# Designing a minibinder for a GPW/gp25 family protein

The site on this target, a GPW/gp25 family protein from Campylobacterales, poses a problem of mixed chemistry. A helical face carries exposed leucines among lysine, arginine and glutamate side chains, with a strand alongside. A binder has to cover the nonpolar surface while accommodating charges of both signs.

Target sequence: MTLAARIIRILTTKLGERVGMPTYGSELYKLRDRALTPETRLLFTKYCKEAIERWEDVSVSSAKIKSFDAKSGKFSFLITLDDGETIEGAA

Starting binder, 84 residues: SSAINLRDENGNPYVLVLDEDDKLVIAPASSYPSGSPAIDELGITDSDLTQIVSAYFDNRDKESSKTVTLSSGSKVTIEFNKDD

Predicted complex (target, then binder):
Amino acid sequence: MTLAARIIRILTTKLGERVGMPTYGSELYKLRDRALTPETRLLFTKYCKEAIERWEDVSVSSAKIKSFDAKSGKFSFLITLDDGETIEGAA
Amino acid sequence: SSAINLRDENGNPYVLVLDEDDKLVIAPASSYPSGSPAIDELGITDSDLTQIVSAYFDNRDKESSKTVTLSSGSKVTIEFNKDD
Repeated sequence: MTLAARIIRILTTKLGERVGMPTYGSELYKLRDRALTPETRLLFTKYCKEAIERWEDVSVSSAKIKSFDAKSGKFSFLITLDDGETIEGAA
Repeated sequence: SSAINLRDENGNPYVLVLDEDDKLVIAPASSYPSGSPAIDELGITDSDLTQIVSAYFDNRDKESSKTVTLSSGSKVTIEFNKDD
């Protein structure tokens, strides 16, 4: 499984959802009904950094919300790692 | 505003923001919003940045300020100001 696929799985899994691994996943689900404000962008970055860096031996340089799809309720995002690798997805 | 207002132990004002590259950084308050990059004079780690953001959102409706102890042992105070 690629690093990108593992990162997407971490970000799309709710904390506590994985049996036996209560710290696996992210808190991105908490941003679902929030407006796309600068504060929401700060929280998005914080949640992505915490979740990814807990479970992968990488450093997150940035975590950007690209768009919000009101129909699906998902954020389209771009994660950039310190080595320059980028991961795109939706959560 | 999009910035988290901070003060160090000497009362110097800083902000925690996303910079122009969408990186989470601390900058002197005098440089915001001009976009001057932060110089990390506080010995701040990545875990310190996320700790400050957490403390901001956990406490902003409960207190007028919150002091956070950084990994270095230094302290910063979050100020929950409402702009007029």

Every structure here, and every gain, loss or lack of change, is a computational estimate rather than a measurement. At each step a script mutates the incumbent, the best design so far, and the variant is compared with it.

At the start, the binder's helix 1 lies against the target's helical face through D46, T50, V53, S54 and F57. The binder's strands contribute I4, L18, D22 and L24, and its loops add S2 and R60.

## 1. S54->Y

The mutation S54->Y is strongly disfavored by the calculation. In the starting design this helix 1 serine hydrogen bonds to target K46, whereas the tyrosine variant cannot be placed on the target with confidence. Tyrosine keeps a hydroxyl but holds it much farther from the backbone, so it probably cannot reproduce the short-range bond.

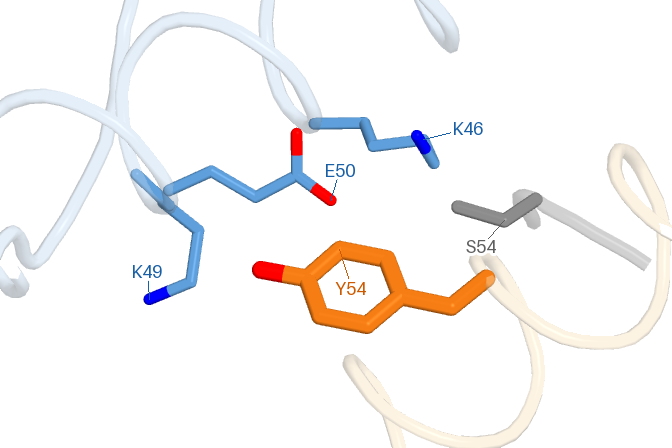
S54->Y is shown near target K46, K49 and E50, with the old side chain gray, the new one orange and target residues blue. The close-ups each come from a single predicted structure, whose polar contacts are dashed; a bond that most other predictions lack is treated as absent in the text.

## 2. V53->W

V53->W ranks far worse. The valine, also in helix 1, rests against target K46, whose long aliphatic stem can partner a small nonpolar group. With tryptophan there is no reliable model of the complex, which suggests too little room for an indole.

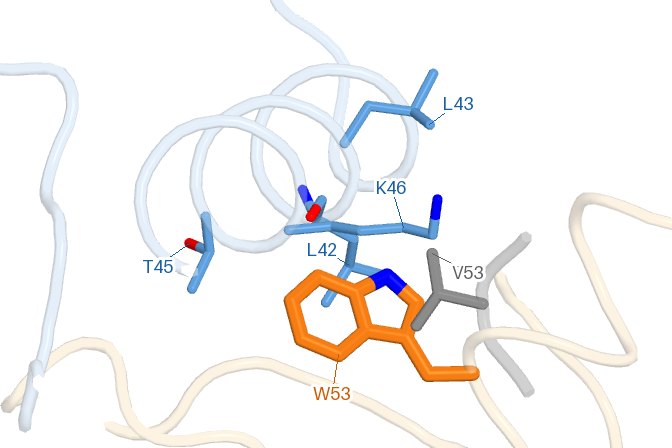
V53->W is shown with target L42, L43, T45 and K46.

## 3. S2->V

S2->V is predicted to be beneficial. In the binder's N-terminal loop, serine touches only target P38, while valine also reaches target E39 and L42. A branched hydrocarbon plausibly covers this proline and leucine surface better than a small polar group does. Elsewhere, binder L24 gains contact with target K49, and binder R60 is no longer close to the like charge of target R34. The variant becomes the incumbent.

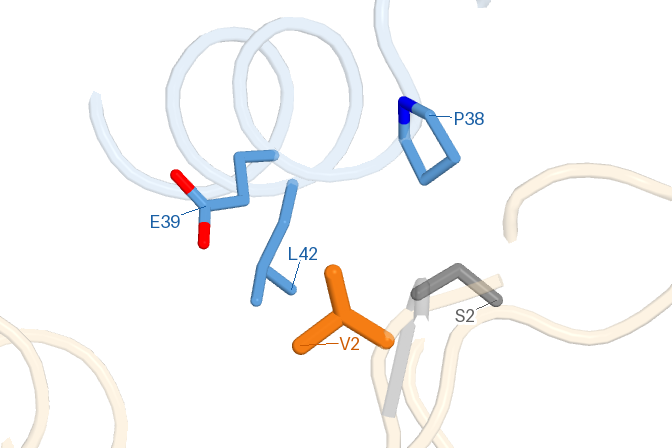
S2->V is shown with target P38, E39 and L42.

## 4. D46->W

With D46->W, the design is far inferior by the score. The helix 1 aspartate forms a salt bridge with target K49, though it also lies near the negative charges of target E53 and D82. Tryptophan retains only packing against that lysine, and a hydrogen bond that the incumbent makes from binder S54 to target E50 disappears. Removing the like-charge pairing is evidently not enough when the replacement is bulky and makes no polar bond to the target.

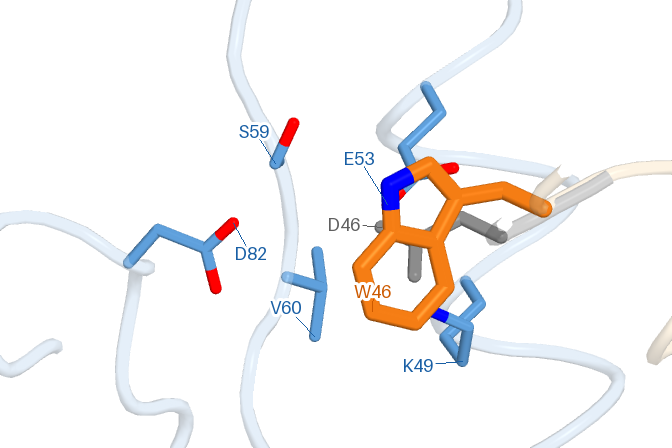
D46->W is shown with target K49, E53 and D82.

## 5. L18->I

The calculation strongly disfavors L18->I. From the binder's strand 2, leucine packs against target R41, L42 and T45. Isoleucine keeps the arginine and leucine contacts but loses the threonine, and a new salt bridge from binder D22 to target R41 does not compensate. Since the two side chains are isomers, shape is the likely cause: isoleucine branches nearer the backbone and fills the space differently.

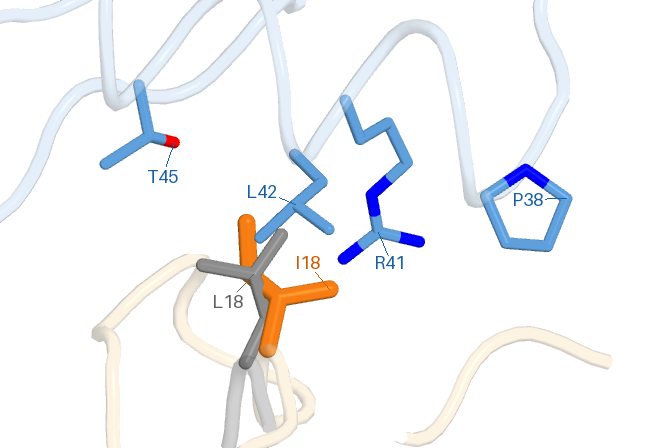
L18->I is shown with target P38, R41, L42 and T45.

## 6. L18->V

L18->V also ranks far below the incumbent. The leucine's packing on target R41, L42 and T45 gives way to a complex too uncertain to interpret. Valine branches early, like isoleucine, and is shorter still, so it probably cannot span this patch.

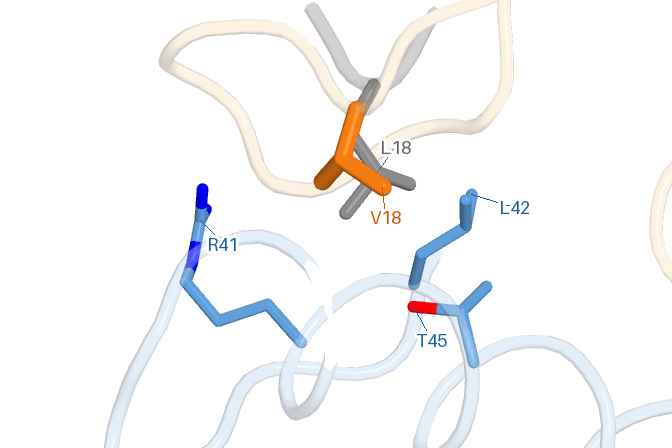
L18->V is shown with target R41, L42 and T45.

## 7. L18->S

L18->S is predicted to be highly deleterious, and no dependable binding geometry emerges. Serine gives up both length and nonpolar character, presumably leaving target L42 and its neighbors without the cover that leucine supplies.

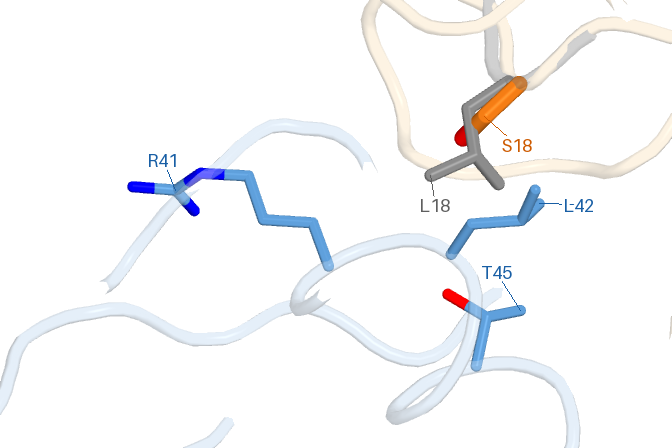
L18->S is shown with target R41, L42 and T45.

## 8. F57->W

By the score, F57->W is much inferior. The phenylalanine in helix 1 lies against target E39, L42 and L43, a natural place for a nonpolar ring. Tryptophan is aromatic too, yet the model no longer settles on an arrangement of the two proteins. Its larger ring system may not fit this surface.

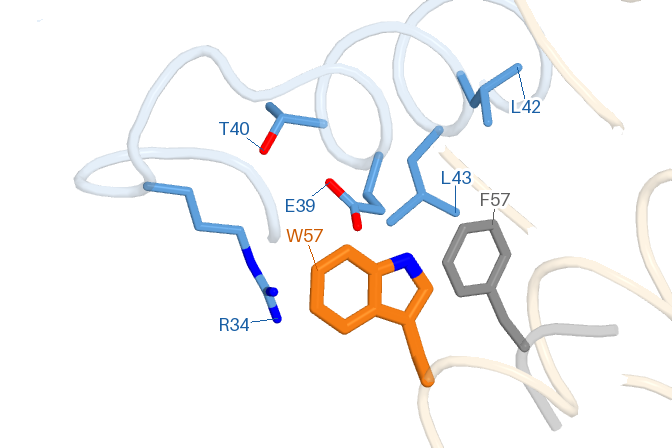
F57->W is shown with target R34, E39, T40, L42 and L43.

## 9. D22->E, D46->R and V53->R

Together, D22->E, D46->R and V53->R rank far worse. In the incumbent, D22 in strand 3 forms a salt bridge with target K64, D46 pairs with target K49, and V53 packs on target L42 and K46. The variant has no trustworthy docked structure. Both arginines would bring positive charge close to target lysines, a plausible liability, but the loss cannot be assigned to any single mutation.

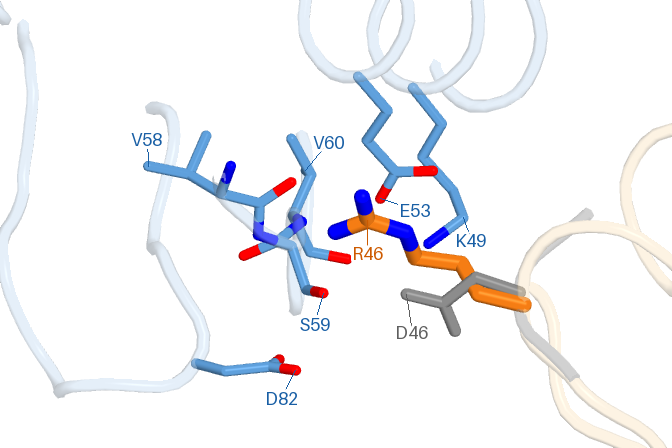
D46->R, from the variant laid onto the earlier design's pose, is shown with target K49, E53 and D82.

## 10. L18->H

L18->H is heavily disfavored by the calculation. How this variant would sit on the target is left unresolved. A flat, polar imidazole seems a poor substitute for leucine against target R41, L42 and T45, consistent with a need for both aliphatic character and a particular shape.

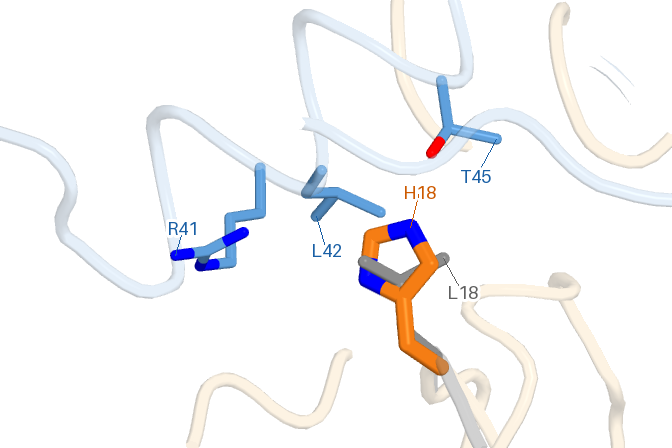
L18->H, laid onto the earlier design's pose, is shown with target R41, L42 and T45.

## 11. T50->D

The prediction for T50->D is strongly deleterious. Threonine in helix 1 packs among target K46, K49 and E50, and the aspartate variant yields no credible complex. Although the lysines might seem to invite an acid, a carboxylate would also lie near the glutamate and is costly to shield from water. Losing the threonine methyl group may matter as well.

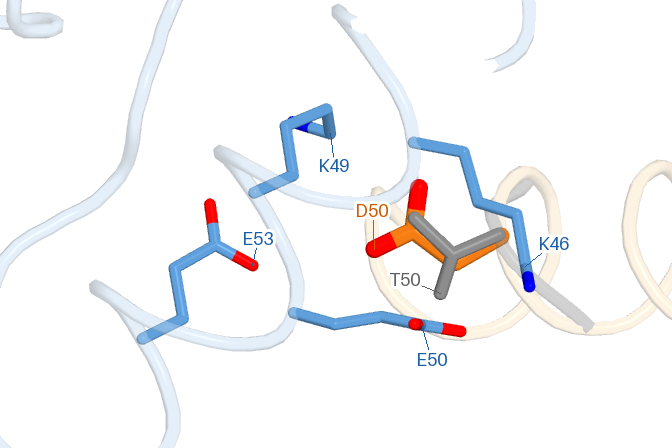
T50->D, laid onto the earlier design's pose, is shown with target K46, K49, E50 and E53.

## 12. D46->S

D46->S ranks better than the incumbent. Aspartate bridges to target K49 at the price of lying near target E53 and D82, whereas serine hydrogen bonds to both target K49 and E53. A neutral hydroxyl can donate and accept, which likely suits these opposite charges better than a carboxylate does. Unlike the tryptophan of step 4, it removes the repulsion while staying small and keeping polar bonds. The mutation is carried forward.

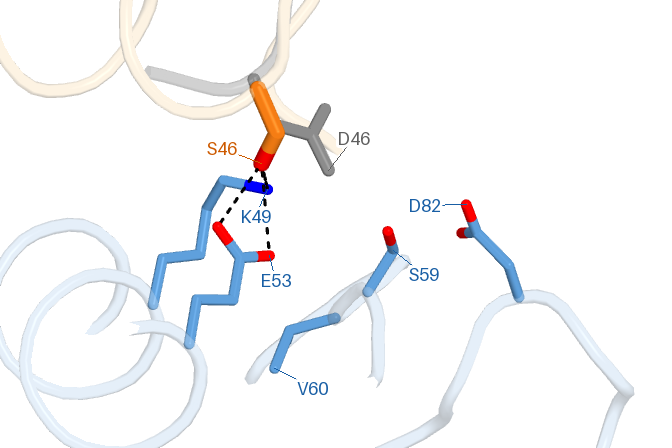
D46->S is shown with target K49, E53 and D82.

## 13. V2->F, T50->D and S54->D

The combination of V2->F, T50->D and S54->D is far inferior by the score. It replaces the valine on target P38, E39 and L42, the threonine between the target's lysines, and the serine that hydrogen bonds to target K46 and E50. No clear binding mode remains. T50->D is already very damaging alone in step 11, so the result says little about the other two mutations.

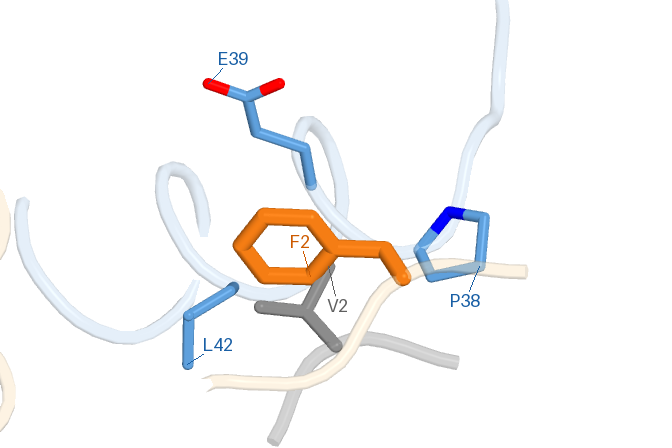
V2->F is shown with target P38, E39 and L42.

## 14. A3->K, A38->V and D84->N

As a set, A3->K, A38->V and D84->N are favored by the calculation. All three lie in binder loops, and none makes lasting contact with the target before or after. The contacts therefore do not explain the gain, and no one mutation can be credited. All three pass into the new incumbent.

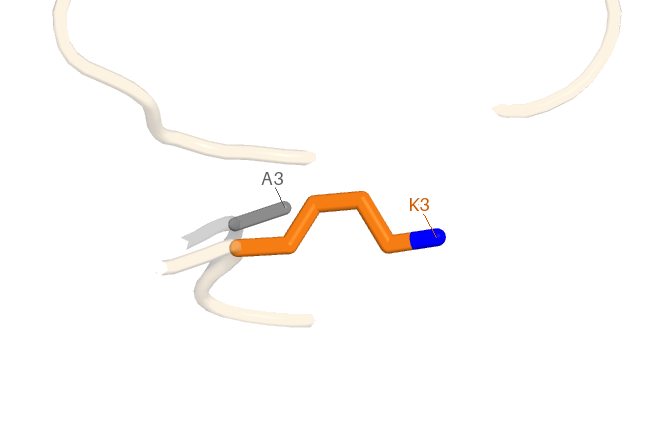
A3->K is shown, with no target residue close enough to be drawn.

## 15. K23->H, T50->W and V53->H

K23->H, T50->W and V53->H are jointly predicted to be very deleterious. In the incumbent, K23 in strand 3 touches target S62, while T50 and V53 pack along the target helix around K46. The variant's placement is too doubtful to give contacts. Crowding from two new rings on helix 1 would agree with step 2, though the individual effects are not separated.

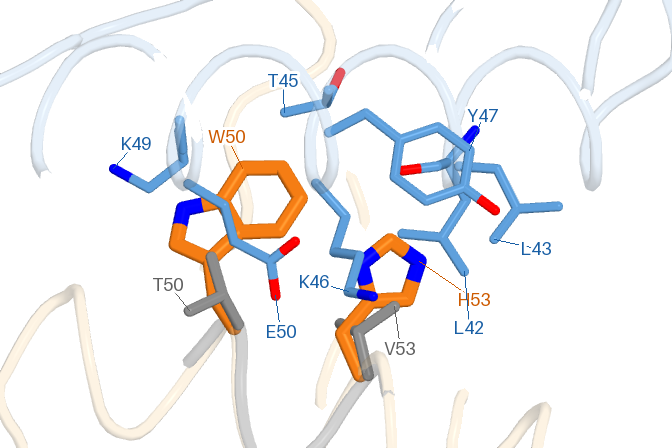
T50->W and V53->H, laid onto the earlier design's pose, are shown with target L42, T45, K46, K49 and E50.

## 16. A27->S, A29->K and S34->T

A27->S, A29->K and S34->T leave the ranking essentially unchanged. Binder position 27 is in strand 3 and the other two are in loops. Neither the old nor the new side chains consistently touch the target, in keeping with a neutral result. The incumbent stays.

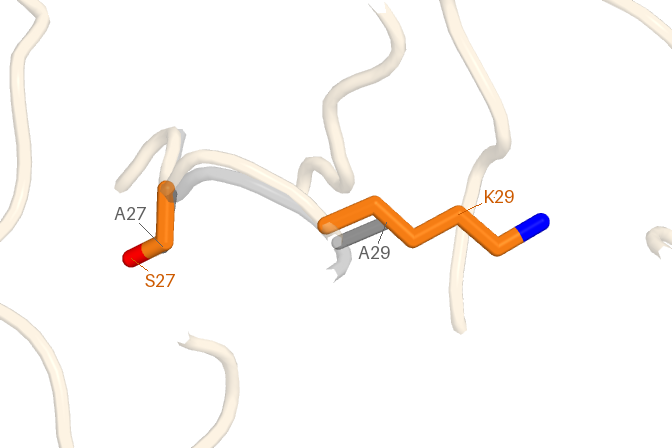
A27->S and A29->K are shown, with no target residue near enough to appear.

## 17. N59->Y

N59->Y is predicted to be about neutral. Although this position belongs to the binder's helix 1, neither asparagine nor tyrosine engages the target steadily, so the added ring appears to cover nothing useful. The mutation is not kept.

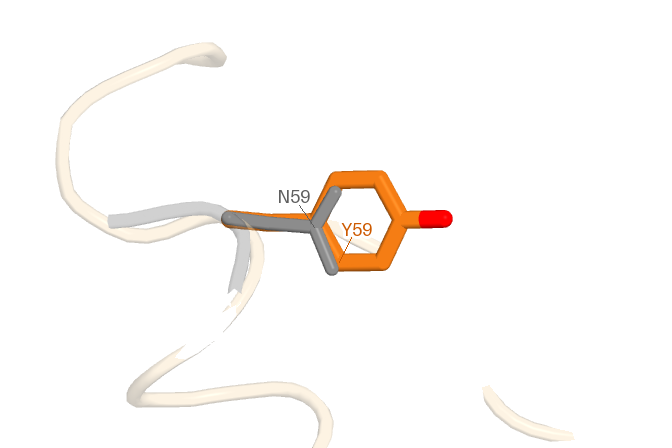
N59->Y is shown, with no target residue within drawing range.

## 18. L18->Y, S54->N and F57->I

The variant with L18->Y, S54->N and F57->I ranks much worse. It alters both binder residues that flank target L42 with large nonpolar side chains, along with the serine bonded to target K46 and E50, and its position on the target becomes uncertain. Earlier single mutations show all three positions to be sensitive, so any or all could be responsible.

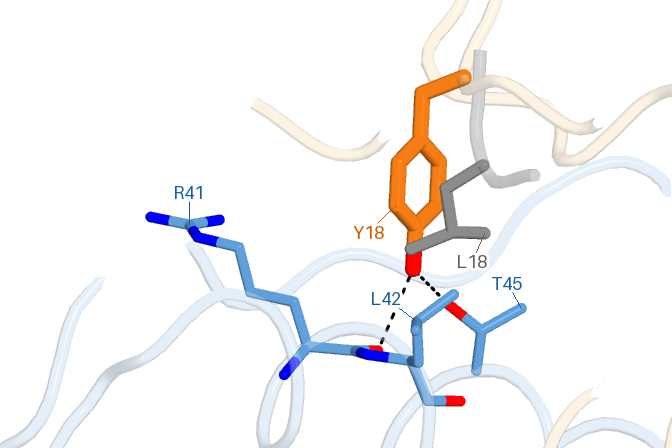
L18->Y is shown with target R41, L42 and T45.

## 19. V2->S

V2->S is inferior by the score. Restoring serine gives up the contacts with target E39 and L42 and leaves only target P38. This mirrors step 3 in a later background and supports the inference that valine's wider coverage is what helps. Valine is retained.

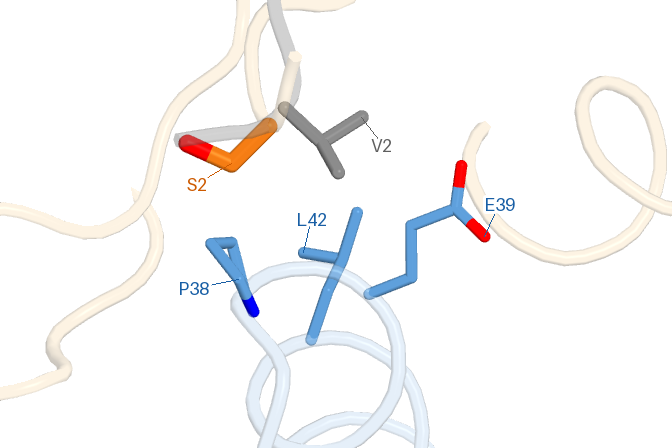
V2->S is shown with target P38, E39 and L42.

## The final design

The best design is the incumbent from step 14: SVKINLRDENGNPYVLVLDEDDKLVIAPASSYPSGSPVIDELGITSSDLTQIVSAYFDNRDKESSKTVTLSSGSKVTIEFNKDN

It carries S2->V, A3->K, A38->V, D46->S and D84->N. It ranks far better than the start, and its interface is modelled with confidence.

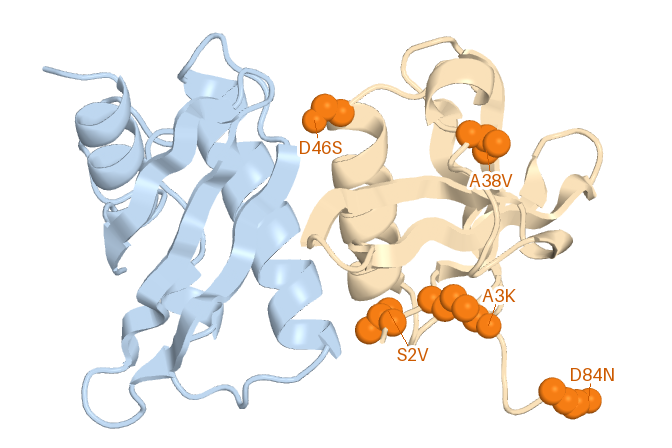
The final complex is shown with the target pale blue, the binder pale orange and the side chains that differ from the start as orange spheres.

## What this target wants from a binder

The predictions favor closely fitted nonpolar cover around target L42, supplied by binder V2, L18, V53 and F57. Valine outranks serine at position 2. Position 18 prefers leucine to every replacement tried, even isoleucine, and positions 53 and 57 prefer valine and phenylalanine to tryptophan.

Along the charged stretch of the target helix, the calculation favors small, neutral hydroxyl side chains. Binder S46 bonds to target K49 and E53, binder S54 bonds to target K46 and E50, and binder T50 packs between them. At the margins, the model retains salt bridges from binder D22 to target K64 and from binder R60 to target E39, along with packing by binder K23 and L24, though none of these is tested alone.

The predictions argue against larger rings on the contact face of helix 1, against shortening or reshaping L18, and against acids at binder positions 46 and 50, where the target's lysines have glutamates as neighbors.